# Design review: a minibinder against 4-hydroxybenzoyl-CoA thioesterase

The target is a bacterial 4-hydroxybenzoyl-CoA thioesterase, and the binder is a 68-residue miniprotein with an N-terminal loop and two helices.

Target sequence: MEADSARGAPAPQRQHFTRFVSISSRWMDNDVYGHINNVVYYSFFDTAVNGLMLEAELLDPKEGPVIALVVETQCTYRRSLSFPELIEVGVRVAHLGTTSIRYEIGVFAAGSADCAANGQFVHVYVDAVTRRPAPIPPACRAFLDGLRGPSST

Starting binder: SHYMLSDEELLELFEDLMEDFMEELEELMEEYPDGGNEEEIIELIEEFFDMFEDFYDIFEERMERRRQ

Folding the sequences together gives this model.
């Protein structure tokens, strides 16, 4: 009986993702069983998404007009990773709303074709001062639209 | 550490959006008591409607997940 194959959708391949970010795993990421703790994978999501925005100069934690709040996260774990593996995180924008963004994330060991974990990550933008919902700024929207990949046209 | 908005926090954001819509609509109606601002009202409705849809989708997805 292949009950494991009925647990979810097939693992995404690397070509599904528009952009990749490299993250070094750390000694402390491993749990007592010798594998990166599942909760650490969410930090990979945060680091990849926010890192891309920082690199593009579209995120300024101190003076930016908006901030992104995490509304939803989900991760499917397929195989374990361990320190000292280099982590490669694939990012794709699956849905670009007016105030919200849904990212699809894939976690790979460097040089591996196997997706070790994949999930979704949802942001809602709010005004940095009032903390009330706000539209995604035009420059951010343009950058994020470029991360949607071919199937999102 | 990982942080995700609670149902209460998400609802508060939605309520804030509703309040902002109503306040902006009231301001438009007060500034043009004789009318003539229909295009501005339509644009306001369209902008907020898109944001309400974003929240509706988020709420719907949370409710679906809890029924499983």
């Amino acid at each position: 009986m292949e009950a494991d194959s009925a647990r979810g959708a097939p693992a995404p391949q690397r070509q599904h993702f528009t952009r990749f970010v490299s993250i070094s795993s750390r000694w402390m990421d491993n749990d007592v069983y010798g594998h990166i703790n599942n909760v650490v994978y969410y930090s990979f999501f945060d680091t990849a998404v926010n890192g891309l925005m920082l690199e593009a100069e579209l995120l300024d934690p101190k003076e930016g007009p908006v901030i992104a709040l995490v509304v939803e996260t989900q991760c499917t774990y397929r195989r374990s990773l361990s320190f000292p593996e280099l982590i490669e995180v694939g990012v794709r924008v699956a849905h670009l709303g007016t105030t919200s963004i849904r990212y699809e994330i894939g976690v790979f060991a460097a040089g591996s074709a196997d997706c070790a974990a994949n999930g979704q990550f949802v942001h809602v933008y709010v005004d940095a001062v009032t903390r009330r919902p706000a539209p995604i700024p035009p420059a951010c929207r343009a950058f994020l639209d470029g991360l949607r990949g071919p199937s999102s046209t | 550490s990982h942080y995700m908005l609670s149902d209460e926090e998400l609802l508060e954001l939605f309520e804030d959006l509703m309040e902002d819509f109503m306040e902006e609509l009231e301001e438009l109606m007060e500034e043009y008591p004789d009318g003539g601002n229909e295009e501005e009202i339509i644009e306001l409705i369209e902008e907020f409607f898109d944001m309400f849809e974003d929240f509706y989708d988020i709420f719907e997805e949370r409710m679906e997940r809890r029924r499983q």

The site spans several target strands, including L69 to Q74, and the loops at G97 to T99 and R131 to P135. All structures and binding changes here come from computation, and none has been measured.

Mutations always refer to the binder. Each mutant is built on and compared with the running best, initially the starting binder.

## The N-terminal loop and the helix faces

L5Q/D54N changes L5, which rests on target L69 and pairs its backbone with V70, and D54, which hydrogen-bonds to the target backbone from T98 to S100. The predicted effect on binding is strongly unfavorable. No reliable complex emerges. Either lost hydrophobic packing or lost charge could be responsible.

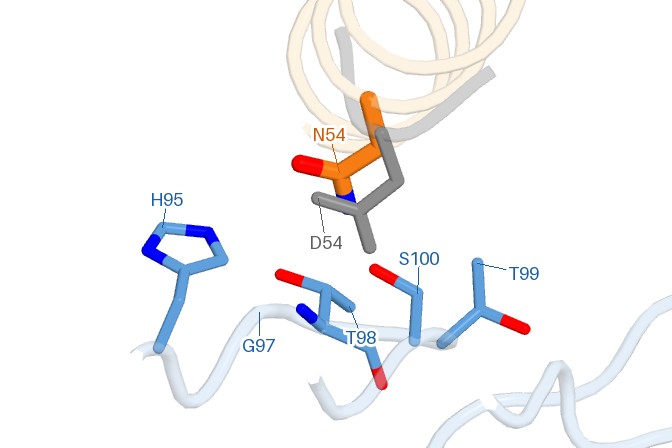
D54N laid onto the earlier pose near target G97 to S100, with the old side chain gray, the new one orange and target residues blue. Each close-up shows one of several predicted models, with close polar atoms joined by dashes; some don't hold up in repeat predictions, and the text doesn't count them.

L17Y replaces a helix 1 leucine lying against target P133. The mutation greatly destabilizes the modelled complex. The binder's placement becomes uncertain, perhaps because tyrosine is too bulky or polar for the space beside the proline.

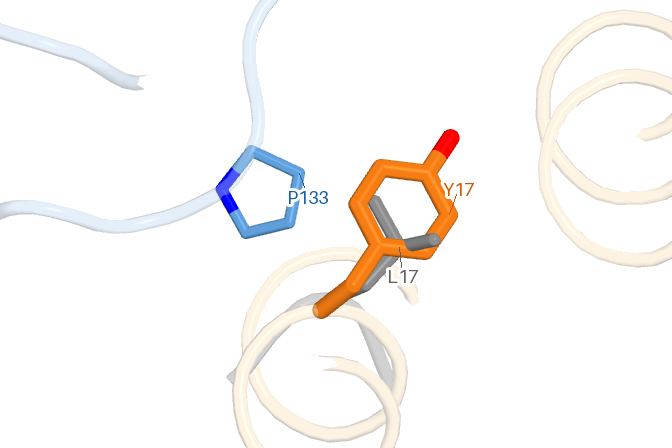
L17Y beside target P133.

D16W/R65K alters salt bridges from binder D16 to target R132 and from binder R65 to target E72. On this prediction, the pair would make binding weaker. W16 lies against target R131 and R132, keeping the backbone hydrogen bond but losing the bridge. K65 retains its bridge and adds a hydrogen bond to the target T73 backbone. The missing acid seems the likelier cost, though neither mutation is tested alone.

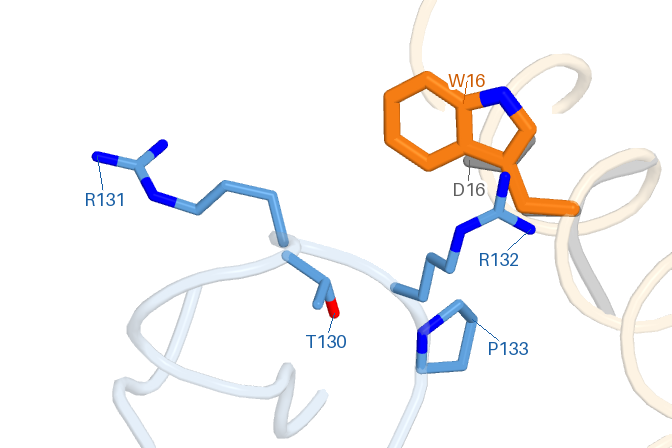
D16W beside target R131 and R132.

L13M/L17D changes leucines that cover target P133, with L13 also reaching target V126. With the running best as the baseline, predicted affinity falls sharply. No dependable pose remains. Placing a charge against the proline is a plausible cause, but the methionine may contribute.

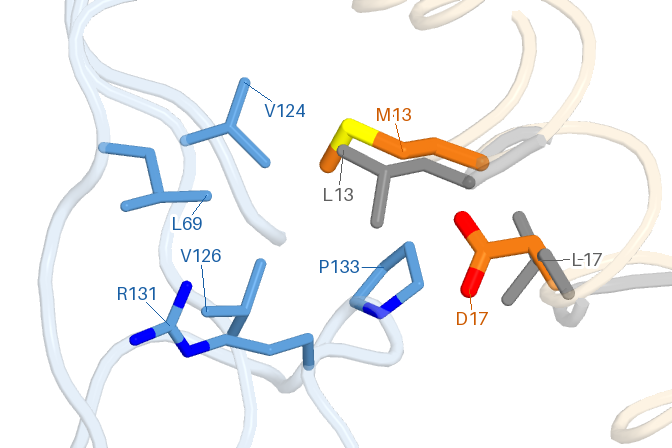
L13M/L17D near target V124, V126 and P133.

Y3F/I58S changes Y3, which grazes target V70, and I58, which sits on target V71. This form is predicted to grip the target far less tightly. It cannot be placed with confidence. Serine probably leaves the valine poorly covered, although the lost tyrosine hydroxyl cannot be ruled out.

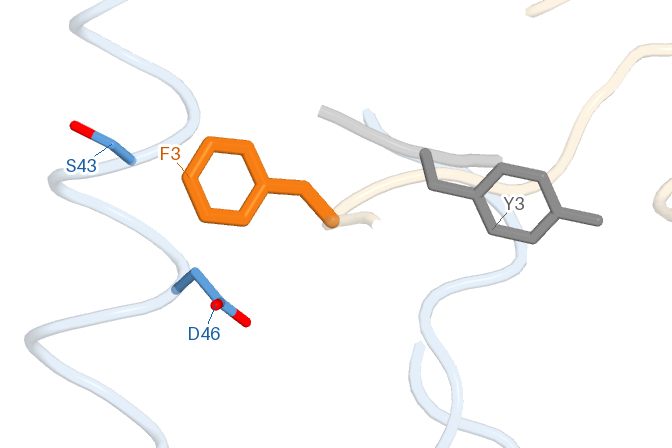
Y3F near target S43 and D46.

H2Y replaces a histidine that leans on target Y42 and hydrogen-bonds to target T73. Its computed effect on binding is unfavorable. Tyrosine still meets Y42 but lacks the hydrogen bond, suggesting that the larger ring fits this spot less well.

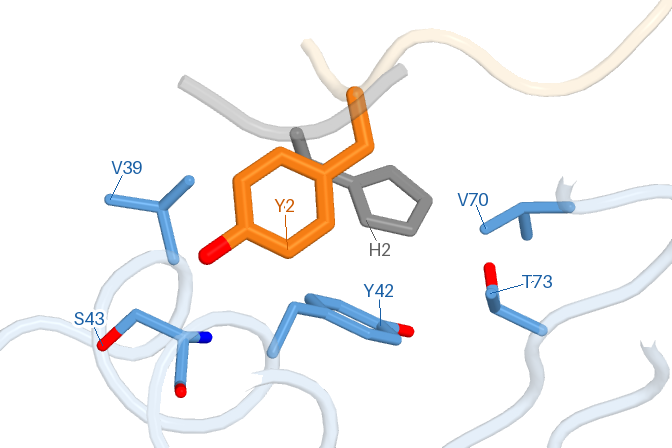
H2Y near target Y42 and T73.

D54P/E61D changes the aspartate holding the target's T98 to S100 backbone and a glutamate that only skims target R102 and Q120. The pair strongly destabilizes the predicted complex. There is no trustworthy pose to inspect, but proline cannot reproduce the carboxylate's hydrogen bonds and may distort helix 2. The share due to E61D is unknown.

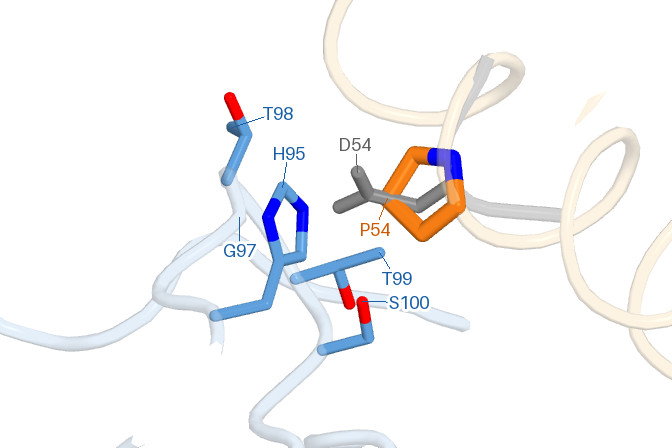
D54P laid onto the earlier pose near target G97 to S100.

## Helix 2 and the binder's loops

E61R reverses the charge of that glutamate at the fringe of target R102 and Q120. On this prediction, binding would be stronger, and the mutant becomes the running best. R61 forms a salt bridge with target E72, hydrogen-bonds to Q120 and lies against R102. These gains apparently outweigh the cost of bringing positive charges together.

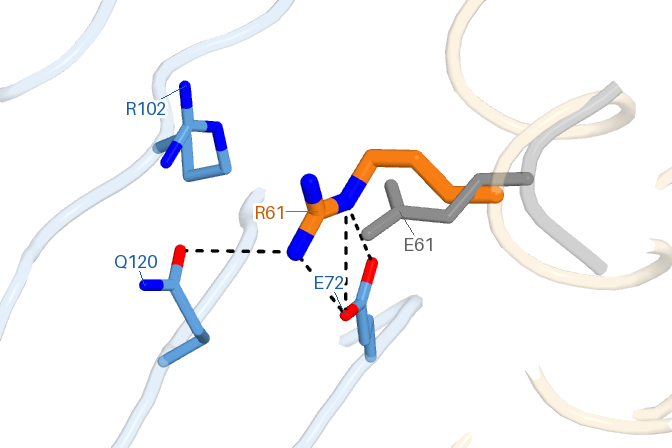
E61R among target E72, R102 and Q120.

N37S changes a residue between the helices that has no persistent target contact. Predicted affinity stays about at baseline, and N37 is retained. Serine does not engage the target either, which likely explains the result.

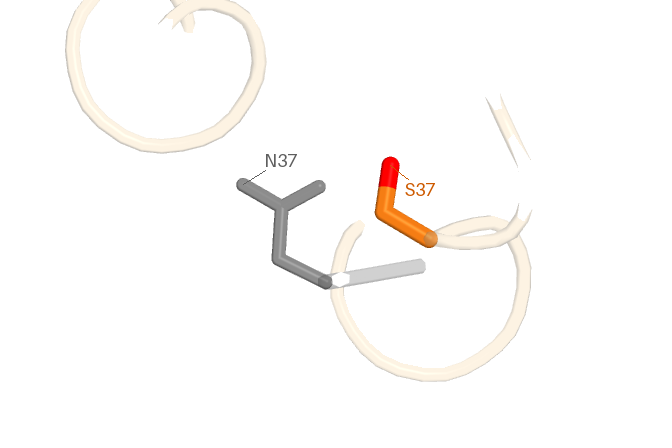
N37S, with no target residue close enough to show.

R61E/R62M removes the newly installed arginine, bridged to target E72, and R62, which hydrogen-bonds to the target V71 backbone. The modelled grip is much looser. Both interactions vanish, leaving only glancing contacts. Binder M4 and L5 also leave target V71, and binder F55 leaves V124. New contacts from binder L10 to target V71 and binder D54 to target S100 apparently cannot compensate. The arginines may together help seat the helix.

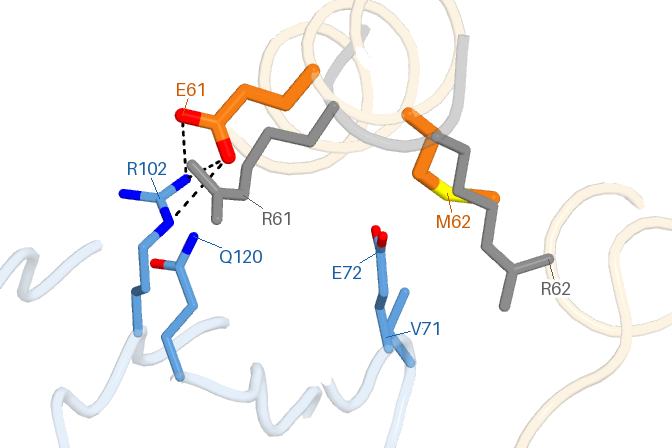
R61E/R62M near target V71, E72 and R102.

H2N replaces the histidine, which in the running best no longer holds a steady target contact. The predicted effect on binding is essentially null, so the running best stands. Asparagine merely brushes target D46, presumably too lightly to matter.

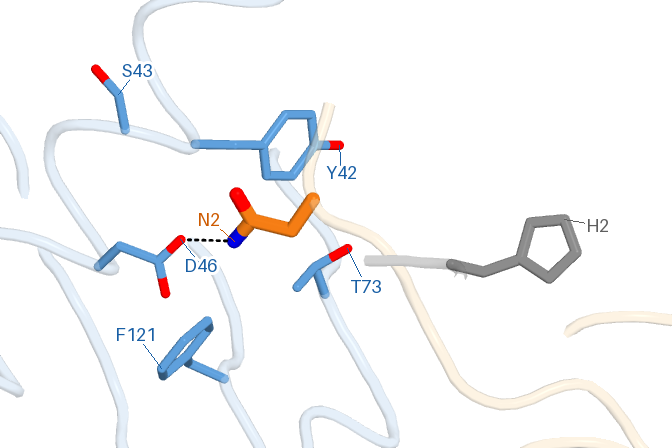
H2N near target Y42, D46 and T73, with the old binder laid onto the new pose.

H2N/D50G combines the same mutation with removal of an aspartate that now only grazes target T98. The pair stabilizes the computed complex, and both mutations are carried forward. N2 has no lasting contact and G50 remains marginal, but binder M51 gains target A134 and binder D54 adds a hydrogen bond to target S100. Since H2N alone is neutral, D50G is implicated, possibly by letting its neighbors settle against the target loops.

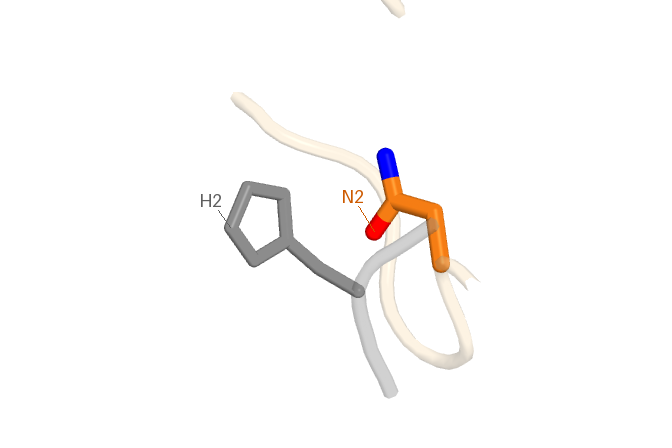
H2N, with no target residue near enough to draw.

G50L/R61D enlarges the glycine beside target T98 and replaces the arginine paired with target E72. On this prediction, binding would be far weaker. L50 meets T98, D61 bridges to target R102, and binder R62 takes over E72. Binder L10 gains target V71, while binder F55 loses V124. That loss also accompanies R61E/R62M, hinting at a poorly seated helix despite the new salt bridges, though neither mutation can be blamed alone.

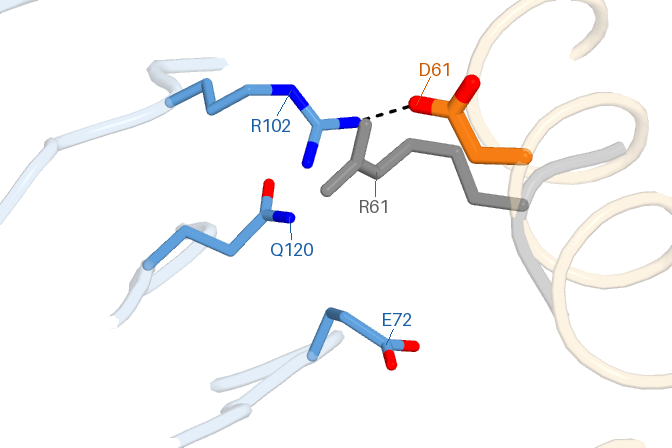
R61D among target E72, R102 and Q120.

L44V shortens a helix 2 residue with no regular target contact. Computed affinity remains near that of the running best, and L44 stays. Valine likewise lies outside the interface, so its size probably matters little.

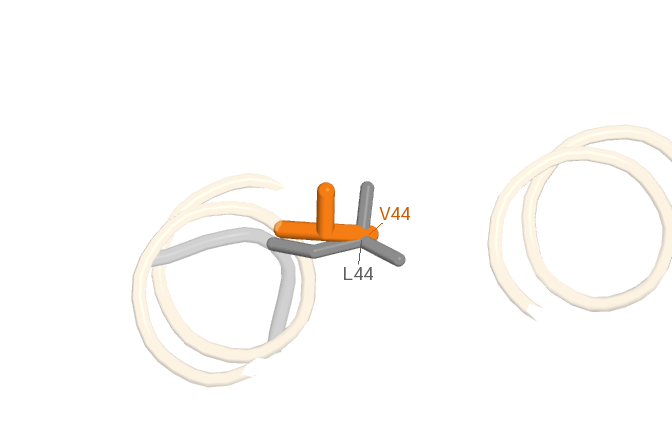
L44V, with no target residue within drawing range.

## The hydrophobic patches and their polar rims

M4V/E47L changes M4, spread across target V70 to E72, and E47, which rests on target P135. This form is predicted to grip more tightly and becomes the running best. V4 contacts just V71, while L47 keeps the P135 contact. Leucine may suit the nonpolar proline ring better than an acid does, and valine may favor an extended backbone, but their contributions are not separated.

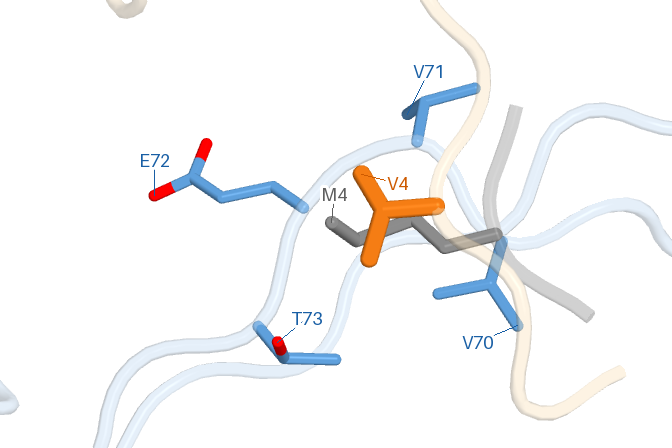
M4V beside target V70 to T73.

L47Y/D54N changes that leucine on target P135 and the aspartate bonded to target T98 through S100. The computed effect on binding is severely unfavorable. No credible pose results, as with the other mutants at position 54. This suggests that the target backbone needs a charged acceptor, although tyrosine could also crowd the proline.

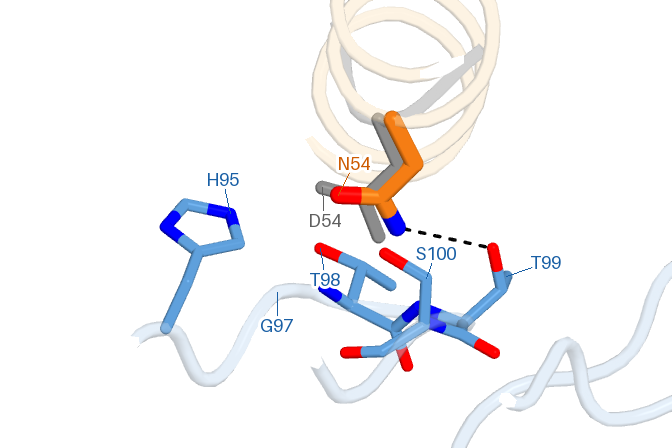
D54N near target G97 to S100.

S1T/F55D changes S1, in faint contact with target D46 and V70, and F55, nestled among target T99, V124 and P133. The pair greatly destabilizes the predicted complex. The binder has no well-defined placement. Burying an acid in place of the aromatic ring is a likelier cause than the conservative terminal change.

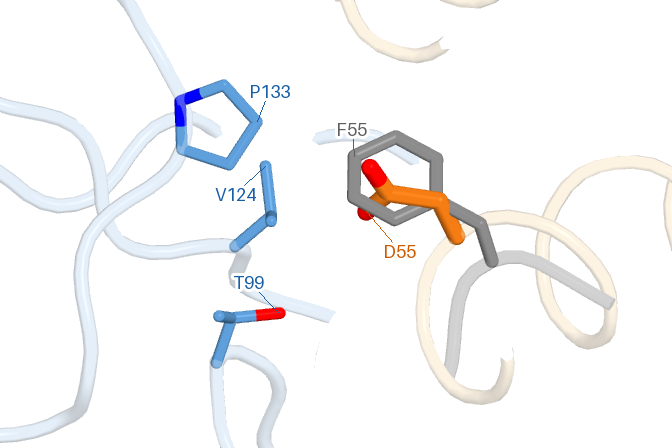
F55D among target T99, V124 and P133.

D20E/M51E lengthens an acid bridged to target R132 and replaces the methionine spanning target T98, T99, A134 and P135. On this prediction, binding would be much weaker. E51 keeps only the threonines, and E20 touches R132 without bridging. Binder E23 picks up R132, but binder D16 loses its bridge and backbone hydrogen bond there, and binder D54 loses its added bond to target S100. Together the mutations seem to loosen the hold on both target loops.

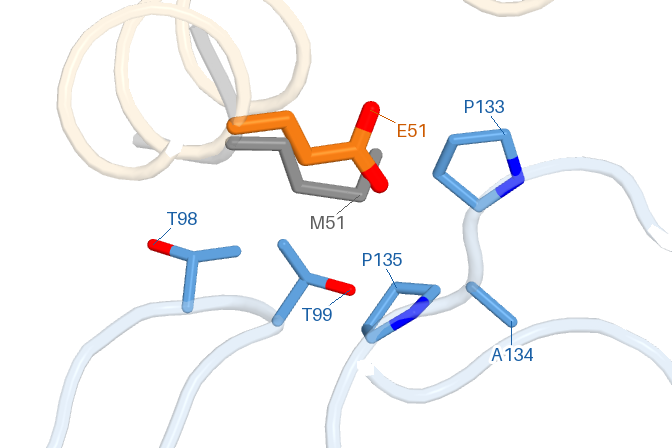
M51E near target T98, T99, A134 and P135.

N2E replaces an asparagine that now lightly brushes target D46 and V70. Expected affinity stays about at baseline, and N2 is kept. E2 lies against D46 despite their like charges, perhaps tolerated because the terminus can adjust.

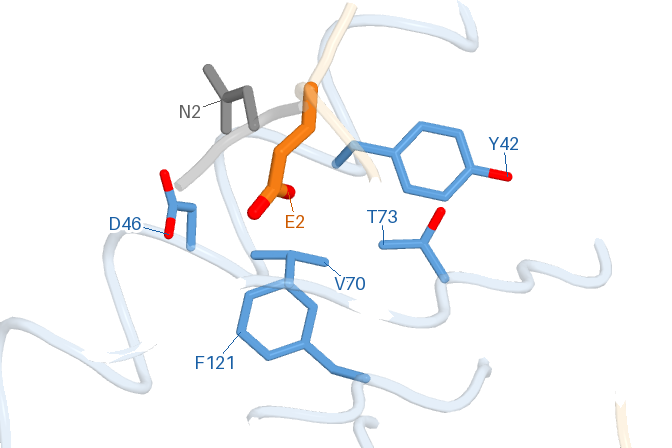
N2E near target Y42, D46 and V70.

## The interface as a whole

The overall best design carries H2N/M4V/E47L/D50G/E61R. Its interface is confidently modelled, and its predicted binding is far better than that of the starting binder.

Final binder: SNYVLSDEELLELFEDLMEDFMEELEELMEEYPDGGNEEEIIELIELFFGMFEDFYDIFERRMERRRQ

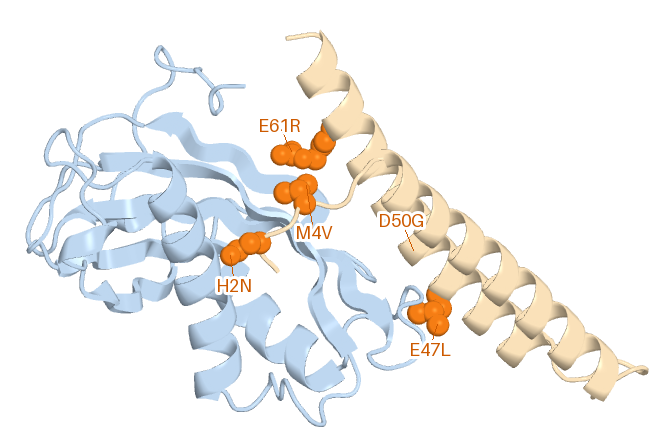
The final complex, with the target pale blue, the binder pale orange and side chains that differ from the start as orange spheres.

The predictions favor a nonpolar center: binder V4, L5 and I58 around target V71, L13 and L17 on target P133, F55 against target V124, and L47 and M51 at target P135. Around it they favor specific polar partners: an aspartate at binder 54 for the target's T98 to S100 backbone, acids at binder 16, 19 and 20 for target R132, and arginines at binder 61, 62 and 65 along target V71 and E72. Glycine appears to suit binder position 50.

They disfavor charged or polar replacements in the center, tyrosine at binder 2 or 17, and acids at binder 61, while the conservative changes at 37 and 44 offer nothing. Support is most direct for binder L17 and R61, each tested by a single mutation. Most other preferences rest on paired mutations or modelled contacts alone.